Q: The target is a bacterial TfoX N-terminal domain-containing protein: MAKPEHTPDPEVVAAFDAMIAGVPGVVRKGAQMPYVSVNGNMFASISKANVIGLRLGKVDLAEFLEAFETISFEGVPGHFMKEYAAVPYTLLAQPDTLRAWFARSYAHASALKPKATKR
The starting binder is a nanobody: QVQLVESGGGLVQAGGSLRLSCAASGFTNFLAGNAWFRRAPGKEREFVAAIRFLSGTTYYADSVKGRFTISRDHAKNTVSLQMNSLRPEDTAVYYCAASTRLTSPYTSESDYDYWGQGTRVTVSA

Predicted complex (target, then binder):
Amino acid sequence: MAKPEHTPDPEVVAAFDAMIAGVPGVVRKGAQMPYVSVNGNMFASISKANVIGLRLGKVDLAEFLEAFETISFEGVPGHFMKEYAAVPYTLLAQPDTLRAWFARSYAHASALKPKATKR
Amino acid sequence: QVQLVESGGGLVQAGGSLRLSCAASGFTNFLAGNAWFRRAPGKEREFVAAIRFLSGTTYYADSVKGRFTISRDHAKNTVSLQMNSLRPEDTAVYYCAASTRLTSPYTSESDYDYWGQGTRVTVSA
């Protein structure tokens, strides 16, 4: 029979939805690994370890990692994503702060070269 | 990399109250759940109460429901167990536990990666 499917933790999904609501028109996609993208560039996701990853430009990334004492996002086991920070669970309790950083992530991703839809 | 230190244990008469505290230090940003377990003389360690950090959802063993309250002070990085209407059978060493994993219902010892050394509670008749 089929292997057990991963179901994202409902409370992390709720926190992710609250975060992305900070930018109207962003729609969550993906079943096992929820994510958002703009112009074909992913910029936030929930890993199968139930950790939110947030893509940021170089300056914002360095600031985020230091401010929240966190690390690069591990998208799948053993694979750390260079442009992404792991969002600590302590930050999920600060939805206004998280939404502000999500808006910075969106601005960064919106400036990237569009992809995926033309290939 | 997480240390847990319990405090607040002691001797109390039946019907009385105690408040246990558990201070977490170290790399605590990814803690997802906290619990209290207890070990009575001659018995195996058993689940008492847990709190899920993200939602604040709490779980209680049937034997303590309505009498004990688990809570977390986010600013102080502490978890407390308010124990009211204490009974002699509540006599035990109480252990604080913490997990970095999201799981449910958080009632198994295997859900927890970090453990304190325990604090003794004695309830006299």
């Amino acid at each position: 029979m089929a292997k057990p499917e991963h179901t994202p933790d409902p409370e992390v999904v709720a926190a992710f939805d609250a975060m992305i609501a900070g930018v109207p028109g962003v729609v969550r996609k993906g079943a096992q690994m929820p994510y958002v993208s703009v112009n074909g560039n992913m910029f936030a996701s929930i890993s199968k370890a139930n950790v939110i990853g947030l893509r940021l430009g170089k300056v914002d990334l360095a600031e985020f990692l230091e401010a929240f004492e966190t690390i690069s996002f591990e998208g799948v086991p053993g694979h750390f994503m260079k442009e992404y920070a792991a969002v600590p669970y302590t930050l999920l309790a600060q939805p206004d702060t998280l939404r502000a950083w999500f808006a910075r992530s969106y601005a960064h991703a919106s400036a990237l070269k569009p992809k995926a839809t033309k290939r | 990399q997480v240390q847990l230190v319990e405090s607040g244990g002691g001797l109390v008469q039946a019907g009385g109250s105690l408040r246990l505290s558990c201070a977490a230090s170290g790399f605590t940003n990814f803690l997802a759940g906290n619990a209290w377990f207890r070990r009575a003389p001659g018995k195996e360690r058993e689940f008492v109460a847990a709190i899920r950090f993200l939602s604040g959802t709490t779980y209680y063993a049937d034997s303590v429901k309505g009498r004990f309250t688990i809570s977390r002070d986010h600013a102080k990085n502490t978890v407390s167990l308010q124990m009211n209407s204490l009974r002699p059978e509540d006599t035990a060493v109480y252990y604080c536990a913490a997990s970095t994993r999201l799981t449910s219902p958080y009632t198994s010892e295997s859900d927890y990666d970090y453990w304190g050394q325990g604090t003794r509670v004695t309830v006299s008749a």
Where do they meet?

A: Around target residues D9 to V12, N50, F68 to T70 and A86 to A93, numbering each chain sequentially rather than by an antibody scheme. In the binder's CDR1 loop, N29 hydrogen-bonds to the target backbone, F30 lies against A86, V87 and P88, and A32 meets Y89. In CDR2, R52 forms salt bridges with D9 and E11, while L54 and S55 also contact E11. In CDR3, L102 rests on D9, N50 and Y89. Every structure and effect on binding here is a model's prediction, not a measurement.

Q: Each step makes swaps in the template, the best binder so far. What comes of N29G with L102I?

A: A predicted gain, and this becomes the template. G29 keeps its backbone hydrogen bonds with target Y89 and T90 but gives up the side-chain contacts with F68, E69 and P88. I102 touches the same residues as leucine did, so the contacts don't explain the gain.

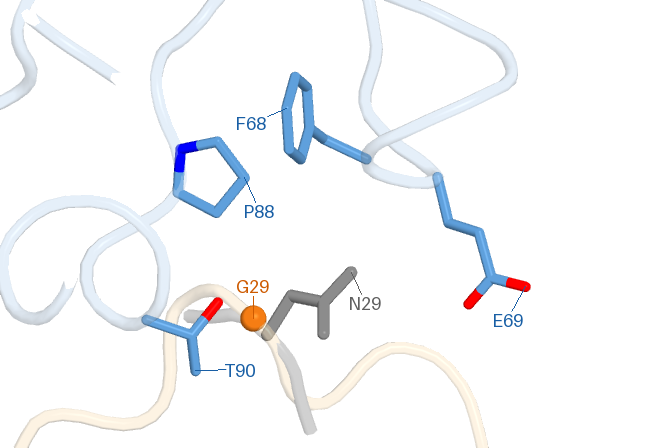
N29G near target F68, E69, P88 and T90, with the old side chain gray, the new one orange and the target blue. The close-ups each come from a single predicted structure, whose polar contacts are dashed; a bond that most other predictions lack is treated as absent in the text.

Q: What about L54F, S55T and I102V?

A: Predicted affinity is far lower, so the template stays. L54 and S55 contact target E11, and I102 meets D9, N50 and Y89, but the variant cannot be placed reliably. Extra bulk beside E11 is one possible cause.

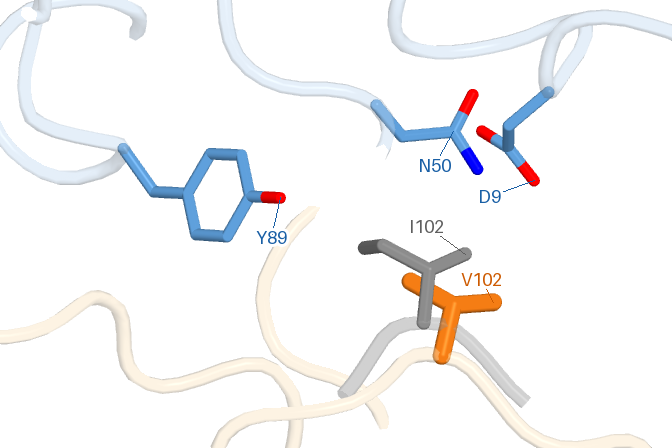
I102V overlaid on the template's pose, beside target D9, N50 and Y89.

Q: And F27Y, L31I and I102Y?

A: Together they are predicted to be beneficial, and all carry forward. Y102 keeps the isoleucine's contacts and also reaches target E11 and V12, while positions 27 and 31 still only graze the target. Elsewhere, binder R52 settles against E11 and F53 against Y89 and T90, as binder H74 leaves T90. The larger ring at 102 may fill the site better, though its share isn't isolated.

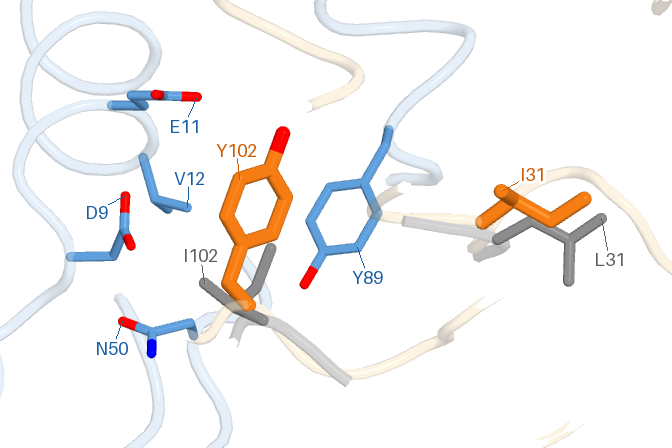
I102Y and L31I with target D9, E11, V12, N50 and Y89.

Q: How do F53D and S55Y fare?

A: They bring a large predicted loss. In the template, F53 covers target Y89, T90 and A93, and the small S55 hydrogen-bonds to E11. The variant has no dependable pose, but a charged aspartate seems a poor substitute for a nonpolar ring, and tyrosine may crowd E11.

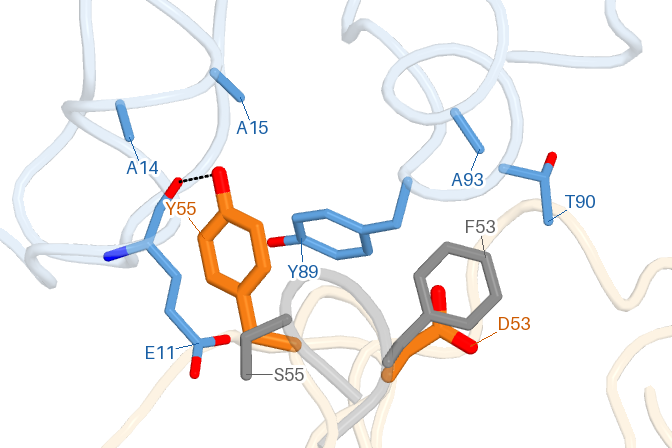
S55Y and F53D with target E11, Y89, T90 and A93.

Q: What happens with F30M and S55N?

A: The design is much less likely to bind, by the model. M30 keeps target P88 and Y89 but trades A86 and V87 for V51. N55 touches E11 without serine's hydrogen bonds. Binder Y102 gains a hydrogen bond to E11, but G29 loses its bond with T90 and R52 its packing against E11. Either swap could be responsible.

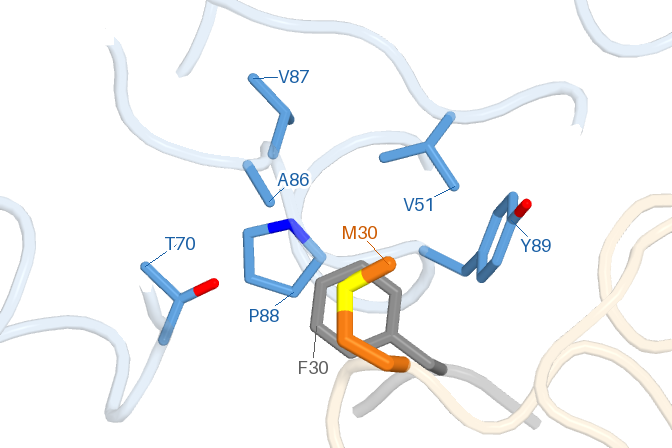
F30M among target V51, A86, V87, P88 and Y89.

Q: And F30L with F53Y?

A: This step is predicted to be strongly deleterious. L30 touches target I71 and P88, letting go of A86, V87 and Y89, and Y53 keeps only Y89. Binder Y27 and L54 pick up contacts, but G29 again loses its bond with T90 and R52 its packing against E11. Leucine, like methionine, may not cover the patch as a flat ring does.

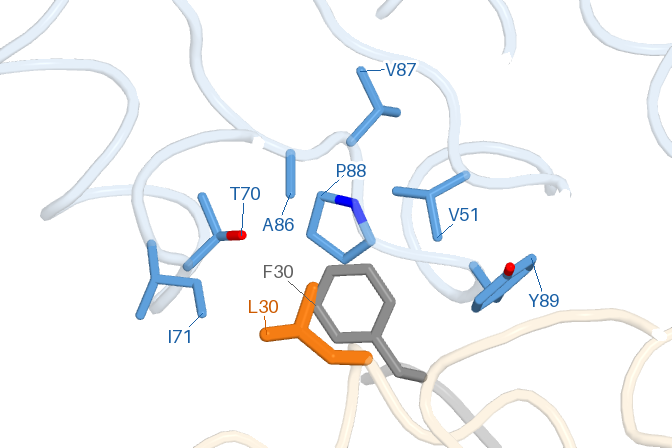
F30L with target I71, A86, V87, P88 and Y89.

Q: What do G29M, A32K and R52N do?

A: They cause a large predicted loss. G29 bonds to the target backbone, A32 sits against Y89 and R52 pairs with D9 and E11, whereas the variant's contacts are too uncertain to read. Asparagine cannot form salt bridges, and the longer CDR1 side chains may not fit.

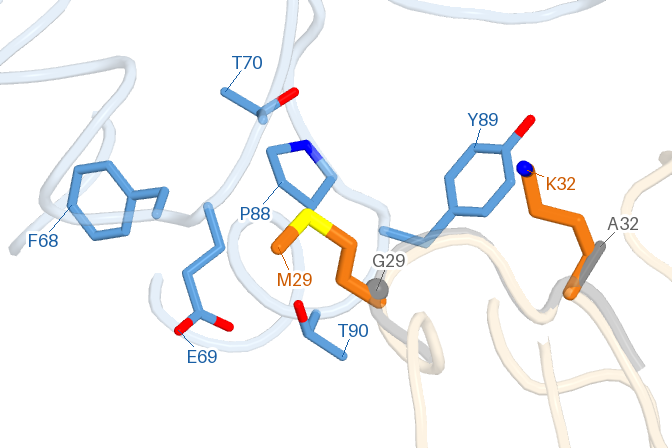
G29M and A32K overlaid on the template's pose, near target F68, E69, P88, Y89 and T90.

Q: How about G29N with Y106F?

A: Predicted affinity is higher, making this the new template. N29 keeps the backbone bonds with target Y89 and T90, hydrogen-bonds to the F68 backbone and rests on P88. Binder Y102 gains a hydrogen bond to E11, while position 106 makes no lasting contact before or after. Removing this asparagine is also part of an earlier predicted gain, so it cannot simply take the credit.

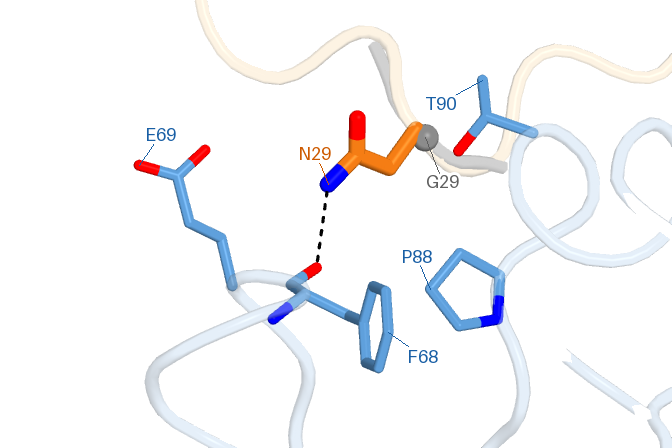
G29N beside target F68, E69, P88 and T90.

Q: And G33A with T103Q?

A: The pair is predicted to be neutral and isn't kept. Position 33 stays off the target, and 103 only brushes target D9 with either side chain.

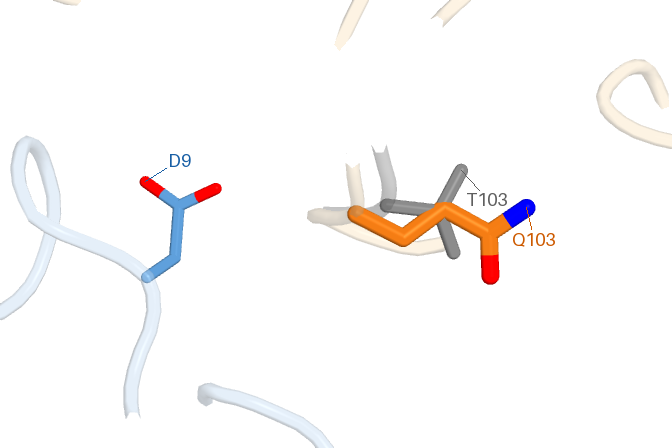
T103Q beside target D9.

Q: What follows from R52Y, F53S and S55R?

A: Much lower predicted affinity. The swaps remove the charge paired with target D9 and E11, the ring on Y89, T90 and A93, and the hydroxyl beside E11. No trustworthy pose emerges, and an arginine at 55 apparently cannot make up for all that.

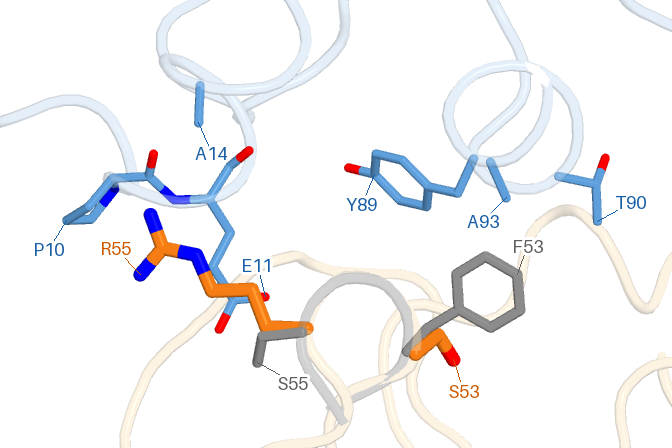
F53S and S55R overlaid on the template's pose, with target E11, Y89, T90 and A93.

Q: What about Y27F and S99A?

A: That step is a predicted loss. In this template, Y27 leans on target E69 and hydrogen-bonds to its backbone, while F27, lacking the hydroxyl, holds no stable contact. Position 99 has none either way. Binder F53 also loses A93, and Y102 loses E11.

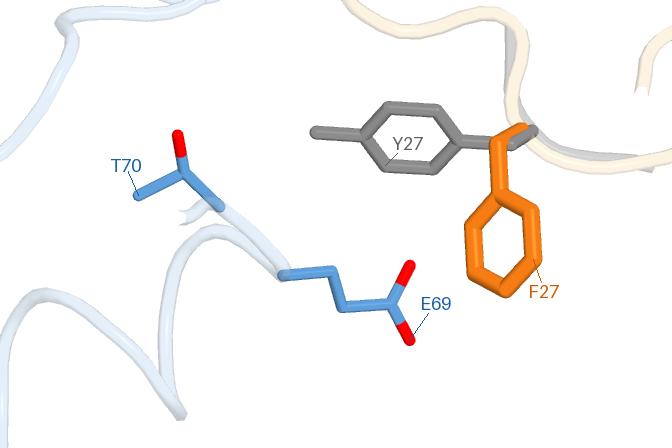
Y27F near target E69 and T70.

Q: And F30M with A32L?

A: By the model, binding is far less likely. F30 spans target A86 to Y89, and A32 sits against Y89. The variant's placement is uncertain, so I can only infer that losing the ring, crowding Y89 or both are to blame.

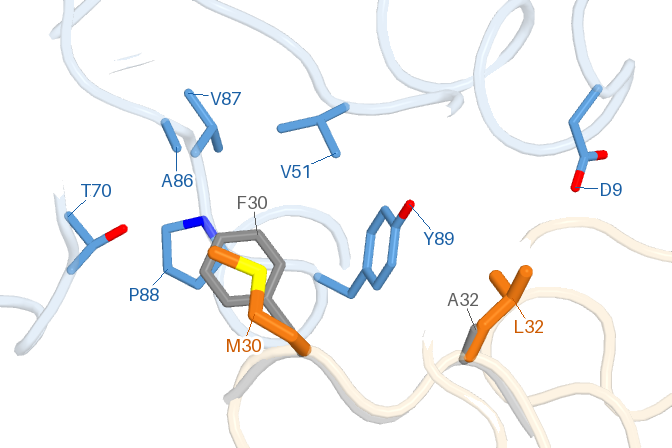
F30M and A32L with target A86, V87, P88 and Y89.

Q: How do N29I and Y102D turn out?

A: They are predicted to be highly deleterious. N29 hydrogen-bonds to the backbone of target F68, which an isoleucine side chain cannot do. Y102 lies against D9 and E11, which would probably repel aspartate. There is no reliable pose to confirm either idea.

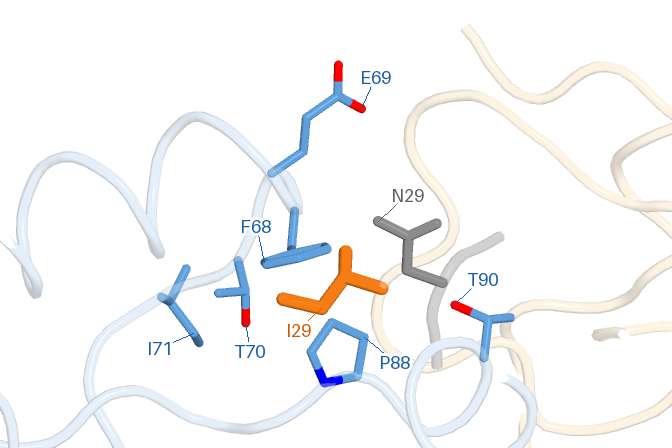
N29I near target F68, E69, P88 and T90.

Q: What of S55N with Y102K?

A: Predicted affinity is much lower. S55 and Y102 both hydrogen-bond to target E11, and the model cannot settle where the variant sits. Lysine might seem suited to an acidic patch, but it lacks the broad ring that also meets V12 and Y89. S55N may share the blame.

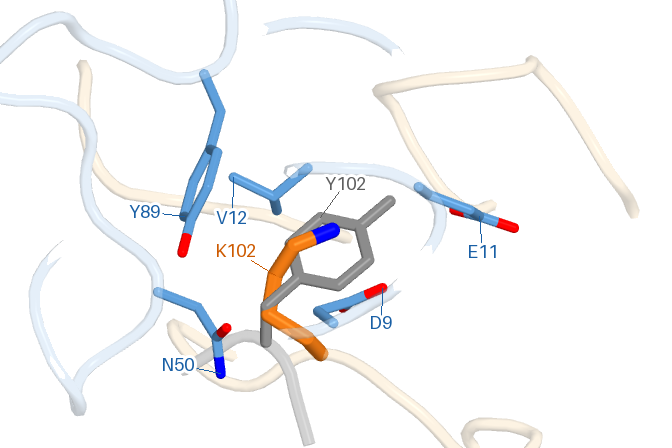
Y102K with target D9, E11, V12, N50 and Y89.

Q: And F30Y with R52S?

A: A large predicted loss. Serine cannot replace the salt bridges from R52 to target D9 and E11, and a hydroxyl may be unwelcome where F30 meets the nonpolar A86, V87 and P88. The new contacts are unresolved, so both remain inferences.

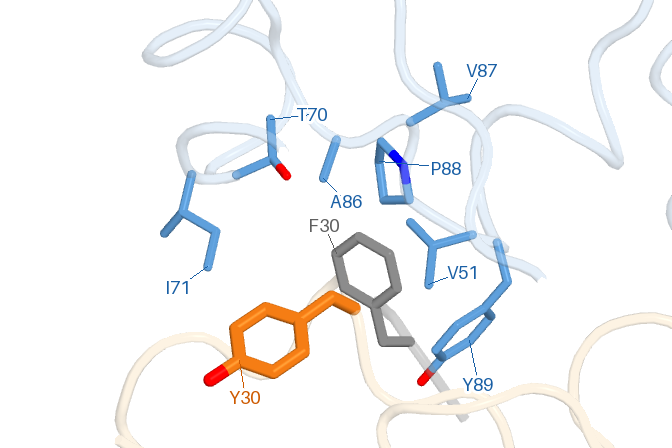
F30Y among target V51, A86, V87, P88 and Y89.

Q: What do P105A, S108R and S110E change?

A: Predicted affinity is about the same, and the template stands. None of these CDR3 positions holds on to the target, before or after. Binder Y102 loses its hydrogen bond to target E11, which suggests that bond is dispensable.

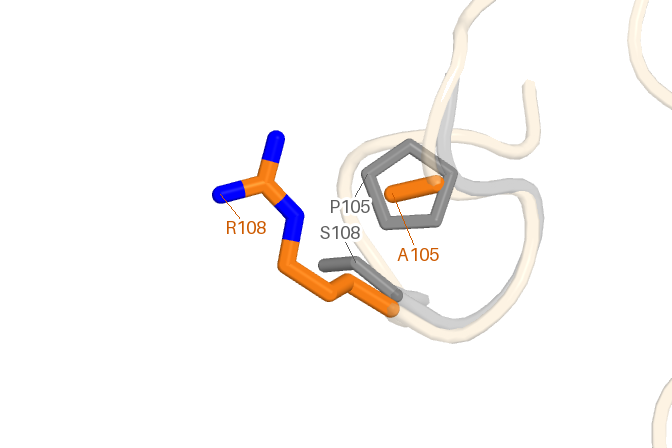
P105A and S108R, with no target residue near enough to draw.

Q: How about N29L and R52P?

A: The predicted loss is large. L29 lies against target E69, P88 and T90 and keeps the backbone bond with Y89, but not the bonds to F68 and T90. P52 merely skims E11, with no salt bridges. New hydrogen bonding from binder S104 to D9 apparently doesn't compensate.

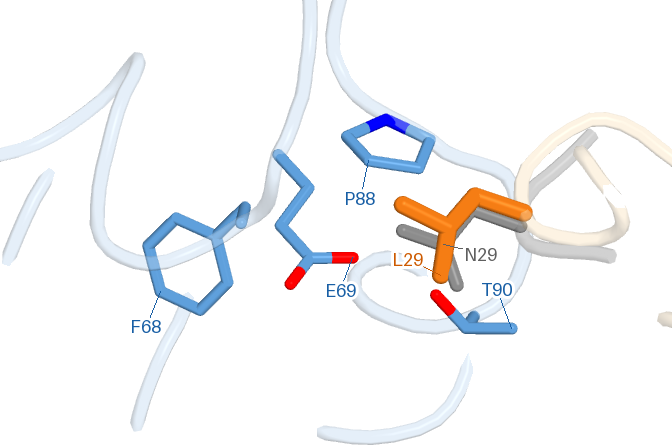
N29L beside target F68, E69, P88 and T90.

Q: And Y27F with T57I?

A: This design is less likely to bind, by the model. F27 again loses the hydrogen bond and packing with target E69, while position 57 hardly reaches E11 either way. A similar result with a different partner swap points to the Y27 hydroxyl, without proving it.

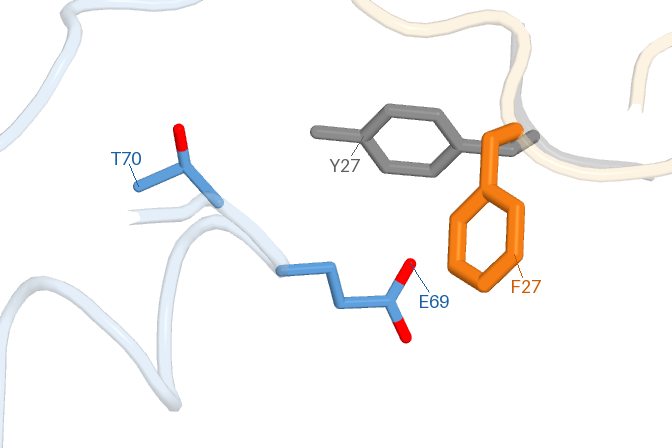
Y27F with target E69 and T70.

Q: Which design comes out best?

A: The template from the G29N and Y106F step: QVQLVESGGGLVQAGGSLRLSCAASGYTNFIAGNAWFRRAPGKEREFVAAIRFLSGTTYYADSVKGRFTISRDHAKNTVSLQMNSLRPEDTAVYYCAASTRYTSPFTSESDYDYWGQGTRVTVSA
It differs from the start by F27Y, L31I, L102Y and Y106F, with N29 restored. Its predicted affinity is far higher than the starting binder's, and its interface is modelled with confidence.

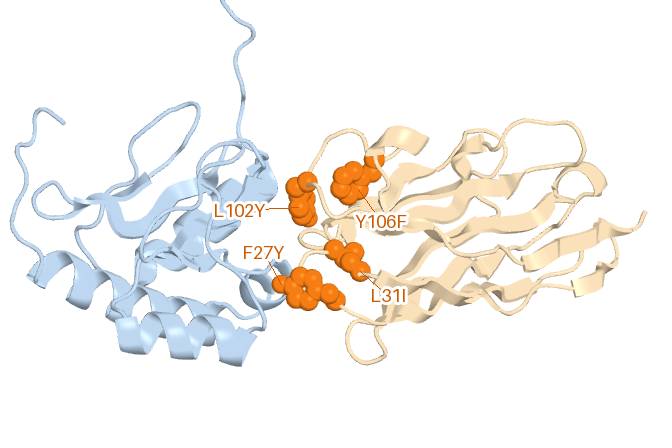
The final complex, with the target pale blue, the binder pale orange and side chains that differ from the start as orange spheres.

Q: So what does this target want from a binder?

A: The swaps come in groups, so individual roles are inferred. Along target A86 to A93, the predictions favor phenylalanines at binder positions 30 and 53, with a small alanine at 32. At the acidic D9 and E11, they favor a positive R52, a small hydrogen-bonding S55 and a broad aromatic Y102, with L54 packed alongside. They also favor tyrosine at 27 to reach the E69 backbone, and asparagine or glycine at 29, where the main chain pairs with Y89 and T90.

They disfavor designs that replace F30, R52, F53 or S55, drop the hydroxyl at 27, put a bulky nonpolar residue at 29, enlarge 32 or place a charge at 102. Binder positions 33, 103, 105, 108 and 110 appear to tolerate the swaps tried.